Antibody Fv design against a Synechococcus DUF2555 domain-containing protein

Target sequence: MTDSPSITPELIAAQTEASMQDLGRRLDEDDYPSPFAALNDWHLLRAVAIHRPELARPYVHLVDQEPFDED

Starting Fv: VH: QVQLVQSGAEVKKPGASVKLSCKASGFIFILNEMSWVRQAPGQGLEWMGEIMIFVNFTNYAQKFQGRVTITADTSTSTAYMELSSLRSEDTAVYYCARFPKKIPRFLRALNIDPDNSWGQGTLVTVSS VL: DIQMTQSPSSLSASVGDKVTITCHASQGISKYLAWYQQKPGKAPKPLIYAASTLQSGVPSRFSGGGSGADYTLTISSLQPEDFATYYCQQDTLTGSTFGQGTKVEIK

Predicted structure:
């Protein structure tokens, strides 16, 4: 793997209520072929939460988790 | 072992730029986030910004927006911070740091430790 | 940016005293709060993350608590080596902010 996906201003601006609803569903259901696809979506949600918070607000609980799972 | 090793002290004139490096080892660099924090003499800690290395996404404190650039080179496991248009008020010790990671459920299988690691600090002096 | 306000700015206490430092966030931070100890000339030393979880190697006399916007660091029996400045830090998904610090002097 030579390049990681990049989250650009254009990608953030392209998000819609529909795309965010599907993003939230994928993260909630762990609907991914690999952990890297899930990690990419998780970061996209964080980036949208930073720059377009109203669009992300229904889904921020999916990234706003306890820092560590410890028992 | 986790280590964050920073570049050496710098002396700069007002108006110049400085670029500091932070070499990381002991963890999977690309899966992490790196922050930069500074501390002026006799003052408190001040967060400057962070980079989400996997997606090359940066988030800066409002105070530094427009002057700071944080980058990462995954081939050398090194983070960088560049501060432009330096003023005497920018005289400080600059730290790179890795804070305990906010872990989504799907990453728990990666067994990422709740590490809080700081570099040794780099003194930048801005004087005429 | 989320503002973090520590109280007090400084305090003096005797060895064996219970010391409490508070940290108030300008909005709820869901326990994404850390505490640090810093001695002159040194990098900050992490003490607590996730509001109440002790970092490895930190003595059990240190404890953290709180929720929402209000958090505390407690030293149950102050020791001579606890002379230092203490900082809180919020570290949420939108970024990070430190409190202004609390200097603890041992009398």
């Amino acid at each position: 793997m030579t390049d990681s996906p990049s989250i650009t201003p254009e990608l953030i601006a392209a998000q819609t209520e529909a795309s965010m609803q599907d993003l939230g569903r994928r993260l909630d259901e762990d609907d991914y072929p690999s952990p890297f696809a899930a990690l990419n979506d998780w970061h996209l949600l964080r980036a949208v939460a930073i720059h377009r918070p109203e669009l992300a607000r229904p889904y921020v609980h999916l990234v706003d988790q306890e820092p560590f799972d410890e028992d | 072992q986790v280590q964050l090793v920073q570049s050496g002290a710098e002396v700069k004139k007002p108006g110049a730029s400085v670029k500091l490096s932070c070499k990381a080892s002991g963890f999977i660099f690309i899966l992490n986030e790196m922050s930069w924090v500074r501390q002026a003499p006799g003052q408190g800690l001040e967060w400057m910004g962070e980079i989400m290395i996997f997606v090359n996404f940066t988030n800066y404190a409002q105070k530094f927006q427009g002057r700071v650039t944080i980058t990462a080179d995954t081939s050398t496991s090194t983070a960088y911070m560049e501060l432009s248009s330096l003023r005497s008020e920018d005289t400080a010790v600059y730290y790179c740091a890795r804070f305990p990671k906010k872990i989504p459920r799907f990453l728990r299988a990666l067994n990422i430790d709740p590490d809080n690691s700081w570099g040794q600090g780099t003194l930048v002096t801005v004087s005429s | 940016d989320i503002q973090m306000t520590q109280s007090p700015s400084s305090l003096s206490a005797s060895v064996g005293d219970k010391v409490t430092i508070t940290c108030h966030a300008s909005q709820g931070i869901s326990k994404y709060l850390a505490w640090y100890q810093q001695k002159p000339g040194k990098a900050p030393k992490p003490l607590i993350y996730a509001a109440s979880t002790l970092q490895s190697g930190v003595p059990s006399r240190f404890s953290g608590g709180g929720s929402g916007a209000d958090y505390t660091l407690t030293i149950s029996s102050l020791q001579p080596e606890d002379f230092a400045t203490y900082y809180c830090q919020q570290d949420t998904l939108t970024g990070s902010t430190f409190g202004q610090g609390t200097k603890v002097e041992i009398k």

Antibody residues are labelled heavy or light and numbered sequentially along each chain; unlabelled residues belong to the target. All structures and binding effects here were computed, not measured.

The site comprised a helical face running from Phe36 to His51, flanked by the target's N-terminal segment and acidic C-terminal tail. In the starting model, heavy Glu33 and heavy Glu50 formed salt bridges with Arg46. CDR-H2 lay against Ile7 and the helical face, CDR-H3 reached Trp42 and Phe68, and the light chain met the tail. Each candidate was built on the best design so far, the incumbent, and compared with it.

Candidate 1. Consequence of heavy p.Phe57Tyr/light p.Ala50Tyr: weakened predicted binding. Heavy Tyr57 kept the phenylalanine's contacts with Ile7, Ile12, Ala47 and His51 and added a hydrogen bond to His51. Light Tyr50 lay against Pro67, as alanine had. The contacts did not explain the decline, though burying a hydroxyl in largely nonpolar surroundings may have carried a cost. The starting design remained the incumbent.

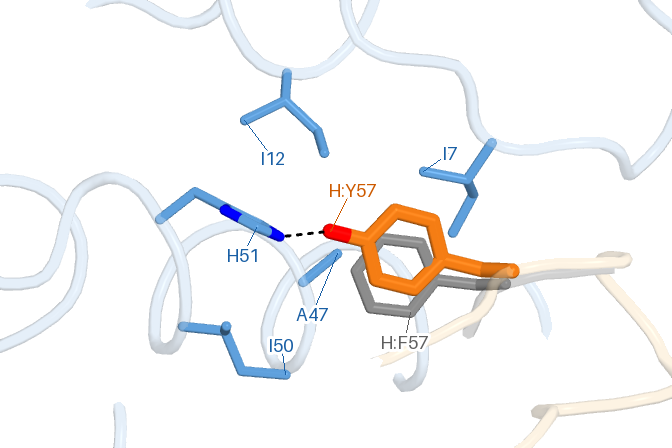
Heavy p.Phe57Tyr near Ile7, Ile12, Ala47 and His51, with the old side chain gray, the new one orange and target residues blue. Dashes in these pictures mark polar contacts in a single prediction; only those that persist from model to model count as bonds in the text.

Candidate 2. For the heavy p.Met52Leu/p.Arg105Gly variant, the predicted affinity declined. Heavy Leu52 retained methionine's contacts with His43 and Arg46, while heavy Gly105 gave up only a marginal contact with Gln65. A poorer fit of branched leucine or a floppier CDR-H3 was plausible, but the contacts established neither. Both changes were dropped.

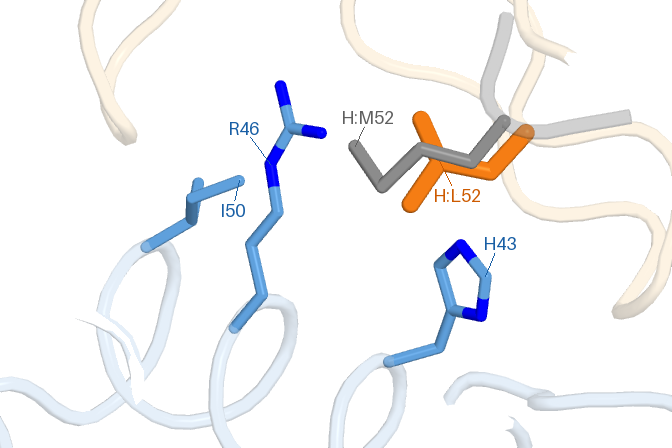
Heavy p.Met52Leu beside His43, Arg46 and Ile50.

Candidate 3. Looked at heavy p.Phe57Trp/light p.Tyr32Asn. Predicted call: greatly reduced binding. The larger ring in CDR-H2 gained Ile50 but lost Ile12. In CDR-L1, light Tyr32 had packed against Asp64 and Gln65, hydrogen bonding to the former and to the latter's backbone. The shorter asparagine only grazed Gln65 and Glu66, so a lost hold on the tail probably contributed. The incumbent stood.

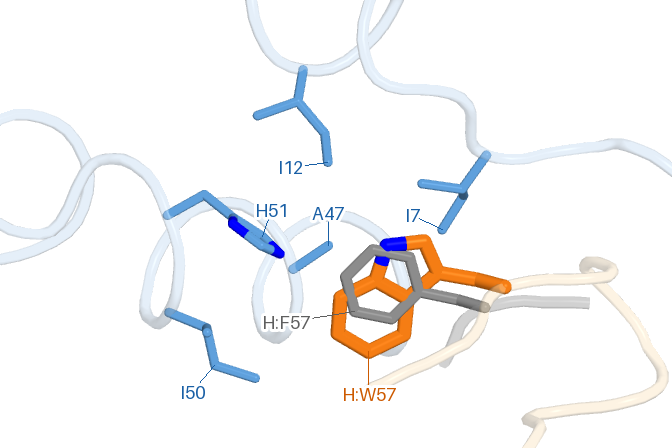
Heavy p.Phe57Trp among Ile7, Ile12, Ala47, Ile50 and His51.

Candidate 4. The heavy p.Lys102Leu/light p.Tyr32Arg changes boosted predicted affinity for the target. In CDR-H3, heavy Lys102 had placed a positive charge near Arg46; leucine removed it and packed against Pro67. Light Arg32 kept the hydrogen bond to the Gln65 backbone and formed a salt bridge with Asp64. Both changes plausibly suited the local charges, although their shares could not be separated. This design became the incumbent.

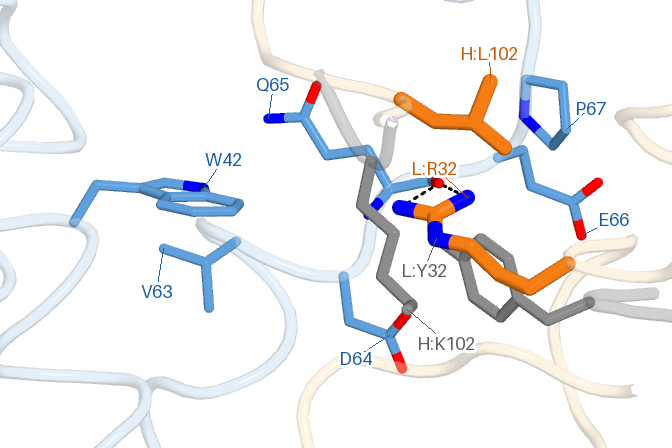
Light p.Tyr32Arg and heavy p.Lys102Leu with Trp42 and the stretch from Val63 to Pro67.

Candidate 5. Consequence of heavy p.Val55Tyr/p.Leu110Tyr: greatly weakened predicted binding. Heavy Tyr55 preserved valine's backbone hydrogen bond with Ile7 and added a hydrogen bond to Asn40, but neighboring heavy Phe54 lost Leu39 and Asn40. Heavy Leu110 had covered Pro35, Phe36 and Leu39, whereas tyrosine reached only Leu39. The bulky rings appeared to disrupt packing on this nonpolar patch, and neither was kept.

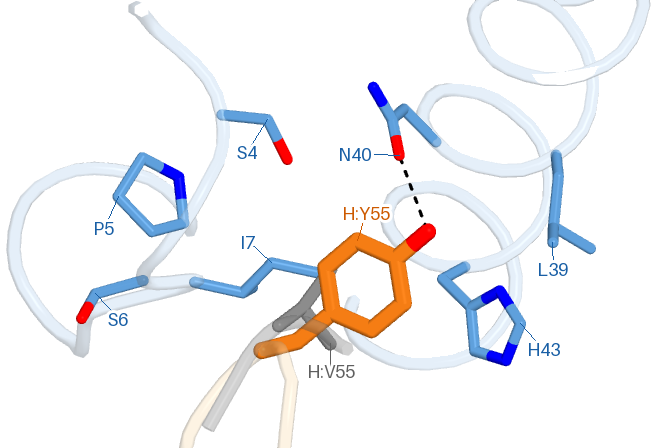
Heavy p.Val55Tyr near Ile7, Leu39, Asn40 and His43.

Candidate 6. For the heavy p.Arg108Gly/light p.Gly95Tyr variant, the modelled affinity fell. Heavy Arg108 had rested against Glu70, while glycine merely brushed Phe68. Light Tyr95 made slight contact with Ile50 where glycine had made no steady contact, and light Leu93 and light Thr94 gained Ala49. These additions may not have offset removing a positive side chain from beside the acidic tail. Candidate 4 remained the incumbent.

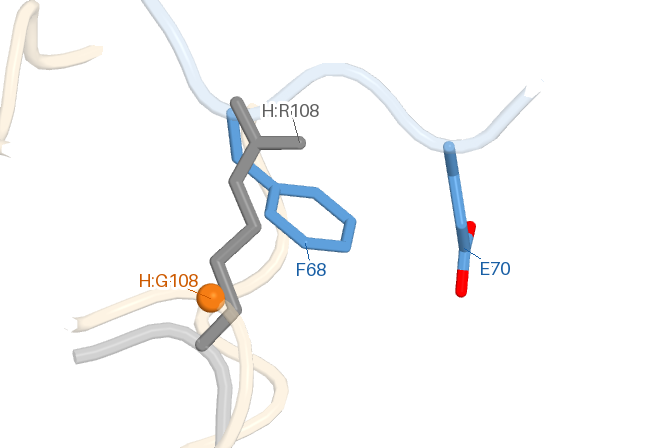
Heavy p.Arg108Gly beside Phe68 and Glu70.

Candidate 7. Looked at heavy p.Phe106Leu/p.Pro114Ser. Predicted call: enhanced binding. In the incumbent, heavy Phe106 had touched Leu27, Asp30 and Ala38; leucine sat against Ala38 and Trp42. Heavy Ser114 grazed Phe68, where proline had no steady contact. Elsewhere in CDR-H3, heavy Leu102 moved from Pro67 to Leu39 and Trp42, heavy Lys101 gained packing against Arg46, and heavy Pro104 left Trp42. The gain may have come from the loop settling aliphatic side chains around Trp42. Both changes were carried forward in the new incumbent.

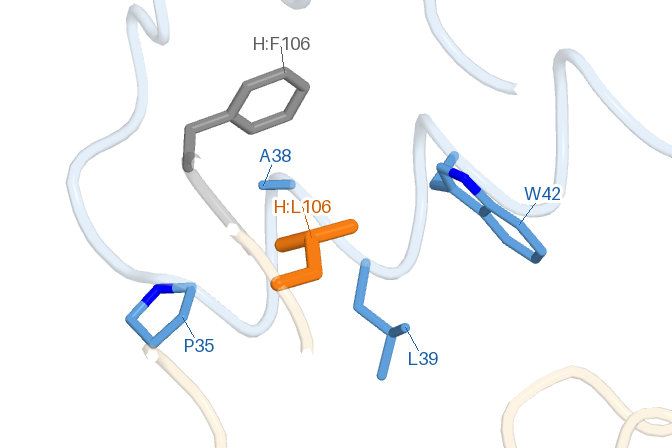
Heavy p.Phe106Leu near Pro35, Ala38, Leu39 and Trp42, with the old binder laid onto the new pose.

Candidate 8. The heavy p.Lys101Arg/light p.Lys31Asn changes left predicted affinity about the same. Like lysine, heavy Arg101 packed against Trp42 and Arg46 despite sharing the latter's charge. Light Asn31 lost the lysine's salt bridge with Glu66, suggesting that this pairing was dispensable, unless the arginine compensated. The incumbent was retained.

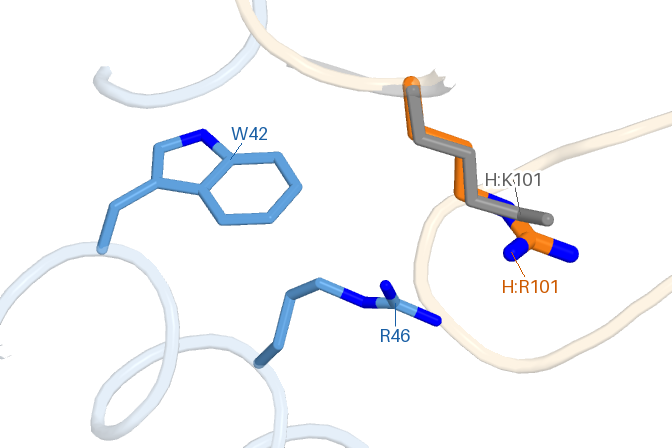
Heavy p.Lys101Arg beside Trp42 and Arg46.

Candidate 9. Consequence of heavy p.Phe54Arg/p.Ala109Tyr: roughly preserved predicted binding. Heavy Arg54 lost Met1 but kept Phe36, Leu39 and the backbone hydrogen bond to Ser4, adding hydrogen bonds to Asn40 and the Asp3 backbone. Heavy Tyr109 stayed on Pro35 and gained a hydrogen bond to Asp30. Meanwhile, light Arg32 lost its salt bridge with Asp64, and heavy Lys101 lost Trp42. Gains and losses apparently balanced, and neither change was adopted.

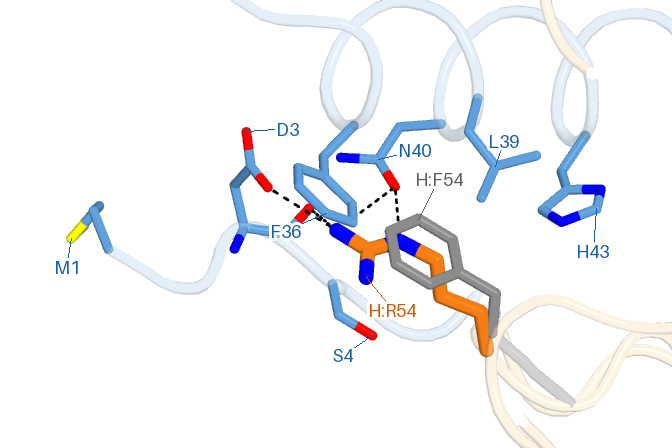
Heavy p.Phe54Arg near Asp3, Ser4, Phe36, Leu39 and Asn40.

Candidate 10. For the heavy p.Glu50Ser/p.Leu102Pro variant, the predicted affinity declined sharply. Serine abolished one of the two salt bridges with Arg46. Heavy Pro102 touched Glu66 in place of Leu39 and Trp42, heavy Ile103 also lost Trp42, and the pose shifted. Either the missing charge or proline's constraint on the loop could have been responsible. Candidate 7 remained the incumbent.

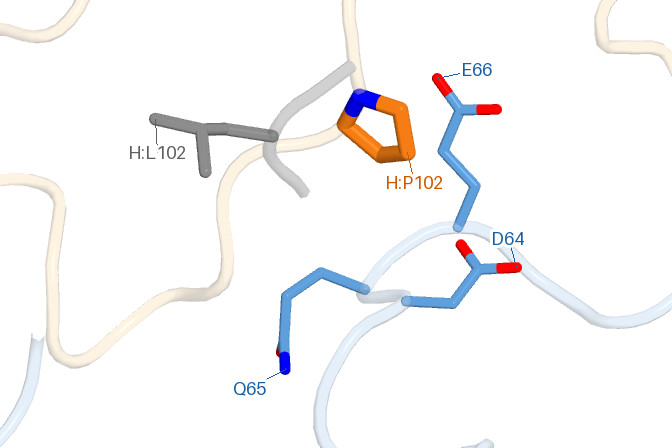
Heavy p.Leu102Pro near Asp64, Gln65 and Glu66, with the old binder laid onto the new pose.

Candidate 11. Looked at heavy p.Ile103Leu/p.Leu106Lys. Predicted call: reduced binding. Heavy Leu103 kept Trp42 but lost isoleucine's contact with Val63. Heavy Lys106 left Ala38 and Trp42 to touch Asp30 and hydrogen bond with the Leu27 and Asp28 backbones, while heavy Leu102 lost Leu39. The new polar contacts seemed a poor exchange for nonpolar packing. Both changes were discarded.

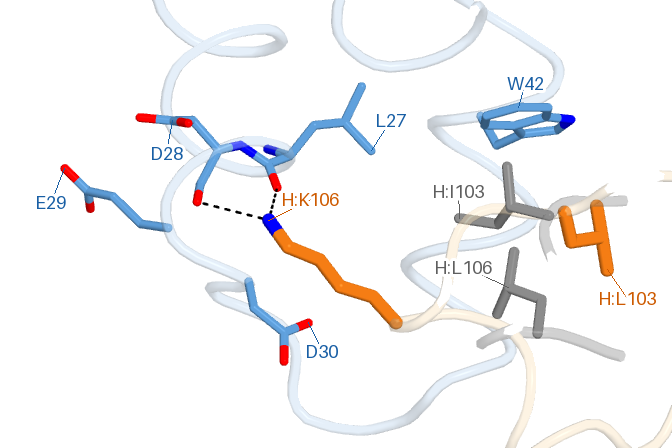
Heavy p.Leu106Lys/p.Ile103Leu with Leu27, Asp28, Asp30 and Trp42, the old binder laid onto the new pose.

Candidate 12. The heavy p.Lys101Leu/p.Pro104Arg changes compromised predicted affinity. Heavy Leu101 removed a positive charge near Arg46, but it also gave up packing against Trp42 and Arg46 and only skimmed Phe68. Heavy Pro104 had lain along the tail from Glu66 to Asp69, whereas arginine touched only Leu62. Lost packing probably outweighed any electrostatic relief. The incumbent was unchanged.

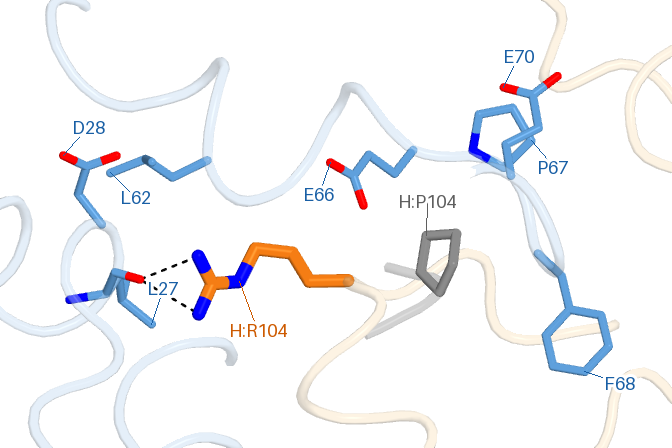
Heavy p.Pro104Arg near Leu62, Glu66, Pro67 and Phe68.

Candidate 13. Consequence of heavy p.Glu33Arg/light p.Lys31Met: greatly weakened predicted binding. The original residues had formed salt bridges with Arg46 and Glu66, respectively. The variant could not be placed reliably on the target, so its contacts were unknown. Since candidate 8 had tolerated losing light Lys31, the charge reversal facing Arg46 was the likelier cause. Neither change was kept.

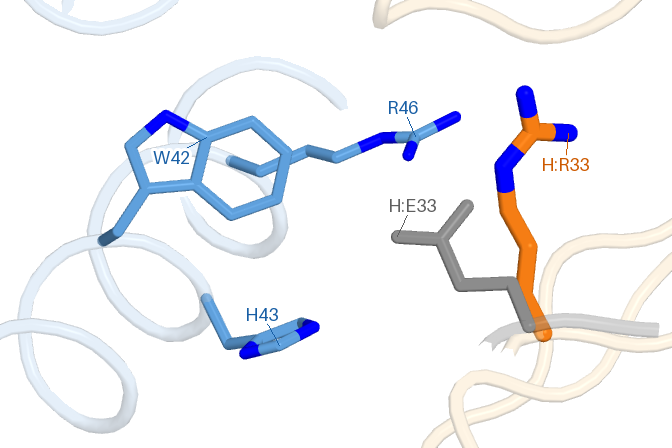
Heavy p.Glu33Arg with Trp42, His43 and Arg46.

Candidate 14. For the heavy p.Pro104Gln/p.Leu107Trp variant, the computed affinity dropped. Heavy Gln104 hydrogen bonded to the Asp69 backbone but lost proline's contacts with Glu66, Pro67 and Phe68. Heavy Trp107 packed against Phe68, where leucine had only brushed Pro67, and light Ala50 lost Phe68. As in candidate 12, replacing the rigid proline may have spoiled the loop's fit along the tail. The incumbent held.

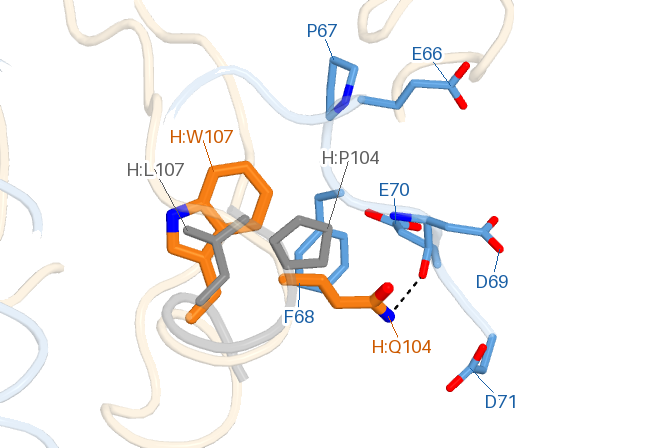
Heavy p.Pro104Gln/p.Leu107Trp beside the tail from Glu66 to Asp71.

Candidate 15. Looked at heavy p.Asn56Ser/p.Asn59Thr. Predicted call: greatly reduced binding. In CDR-H2, heavy Asn56 had grazed Ser6 and Ile7, and serine grazed only Ser6. Heavy Thr59 loosened the asparagine's contact with Ile50. Farther away, light Leu93 lost its backbone hydrogen bond to Arg46, and heavy Leu106 lost Ala38. The small local differences did not readily explain so large a decline. Both changes were dropped.

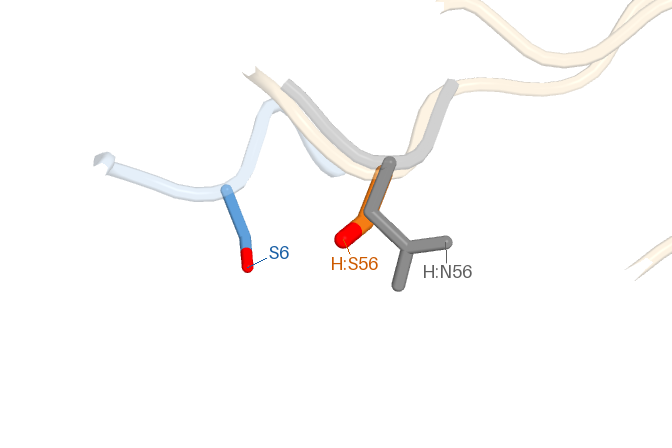
Heavy p.Asn56Ser beside Ser6.

Candidate 7 was the best design overall, carrying heavy p.Lys102Leu/p.Phe106Leu/p.Pro114Ser and light p.Tyr32Arg. It was predicted to bind better than the start, with moderate confidence in the modelled interface.

Final Fv: VH: QVQLVQSGAEVKKPGASVKLSCKASGFIFILNEMSWVRQAPGQGLEWMGEIMIFVNFTNYAQKFQGRVTITADTSTSTAYMELSSLRSEDTAVYYCARFPKLIPRLLRALNIDSDNSWGQGTLVTVSS VL: DIQMTQSPSSLSASVGDKVTITCHASQGISKRLAWYQQKPGKAPKPLIYAASTLQSGVPSRFSGGGSGADYTLTISSLQPEDFATYYCQQDTLTGSTFGQGTKVEIK

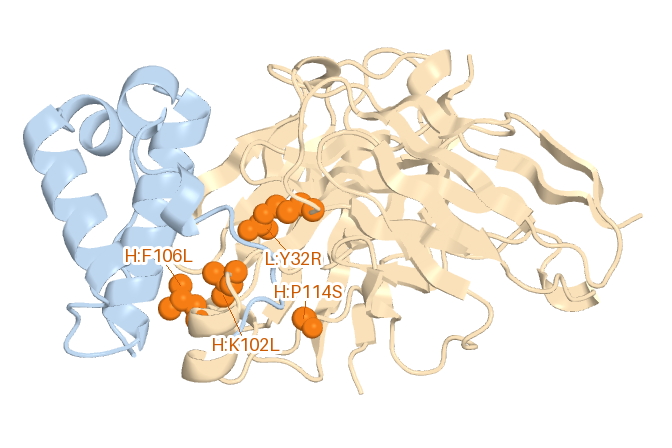
The final complex, with the target pale blue, the binder pale orange and side chains differing from the start as orange spheres.

Because changes came in pairs, preferences at single positions remained inferences. The predictions favored acidic side chains at heavy 33 and 50 flanking Arg46, and aliphatic ones at heavy 102, 103, 106 and 110 covering the patch around Leu39 and Trp42. Along the tail, they favored proline at heavy 104 and a long hydrogen bond donor, preferably arginine, at light 32 facing Asp64. In CDR-H2, they favored keeping heavy Val55 and heavy Phe57 against Ile7, along with both asparagines. Arginine appeared tolerable at heavy 54 and 101, and the charge at light 31 appeared optional. The predictions argued against reversing a charge facing Arg46, enlarging side chains at heavy 55, 57 and 110, putting glycine into CDR-H3, and trading nonpolar packing for extra hydrogen bonds.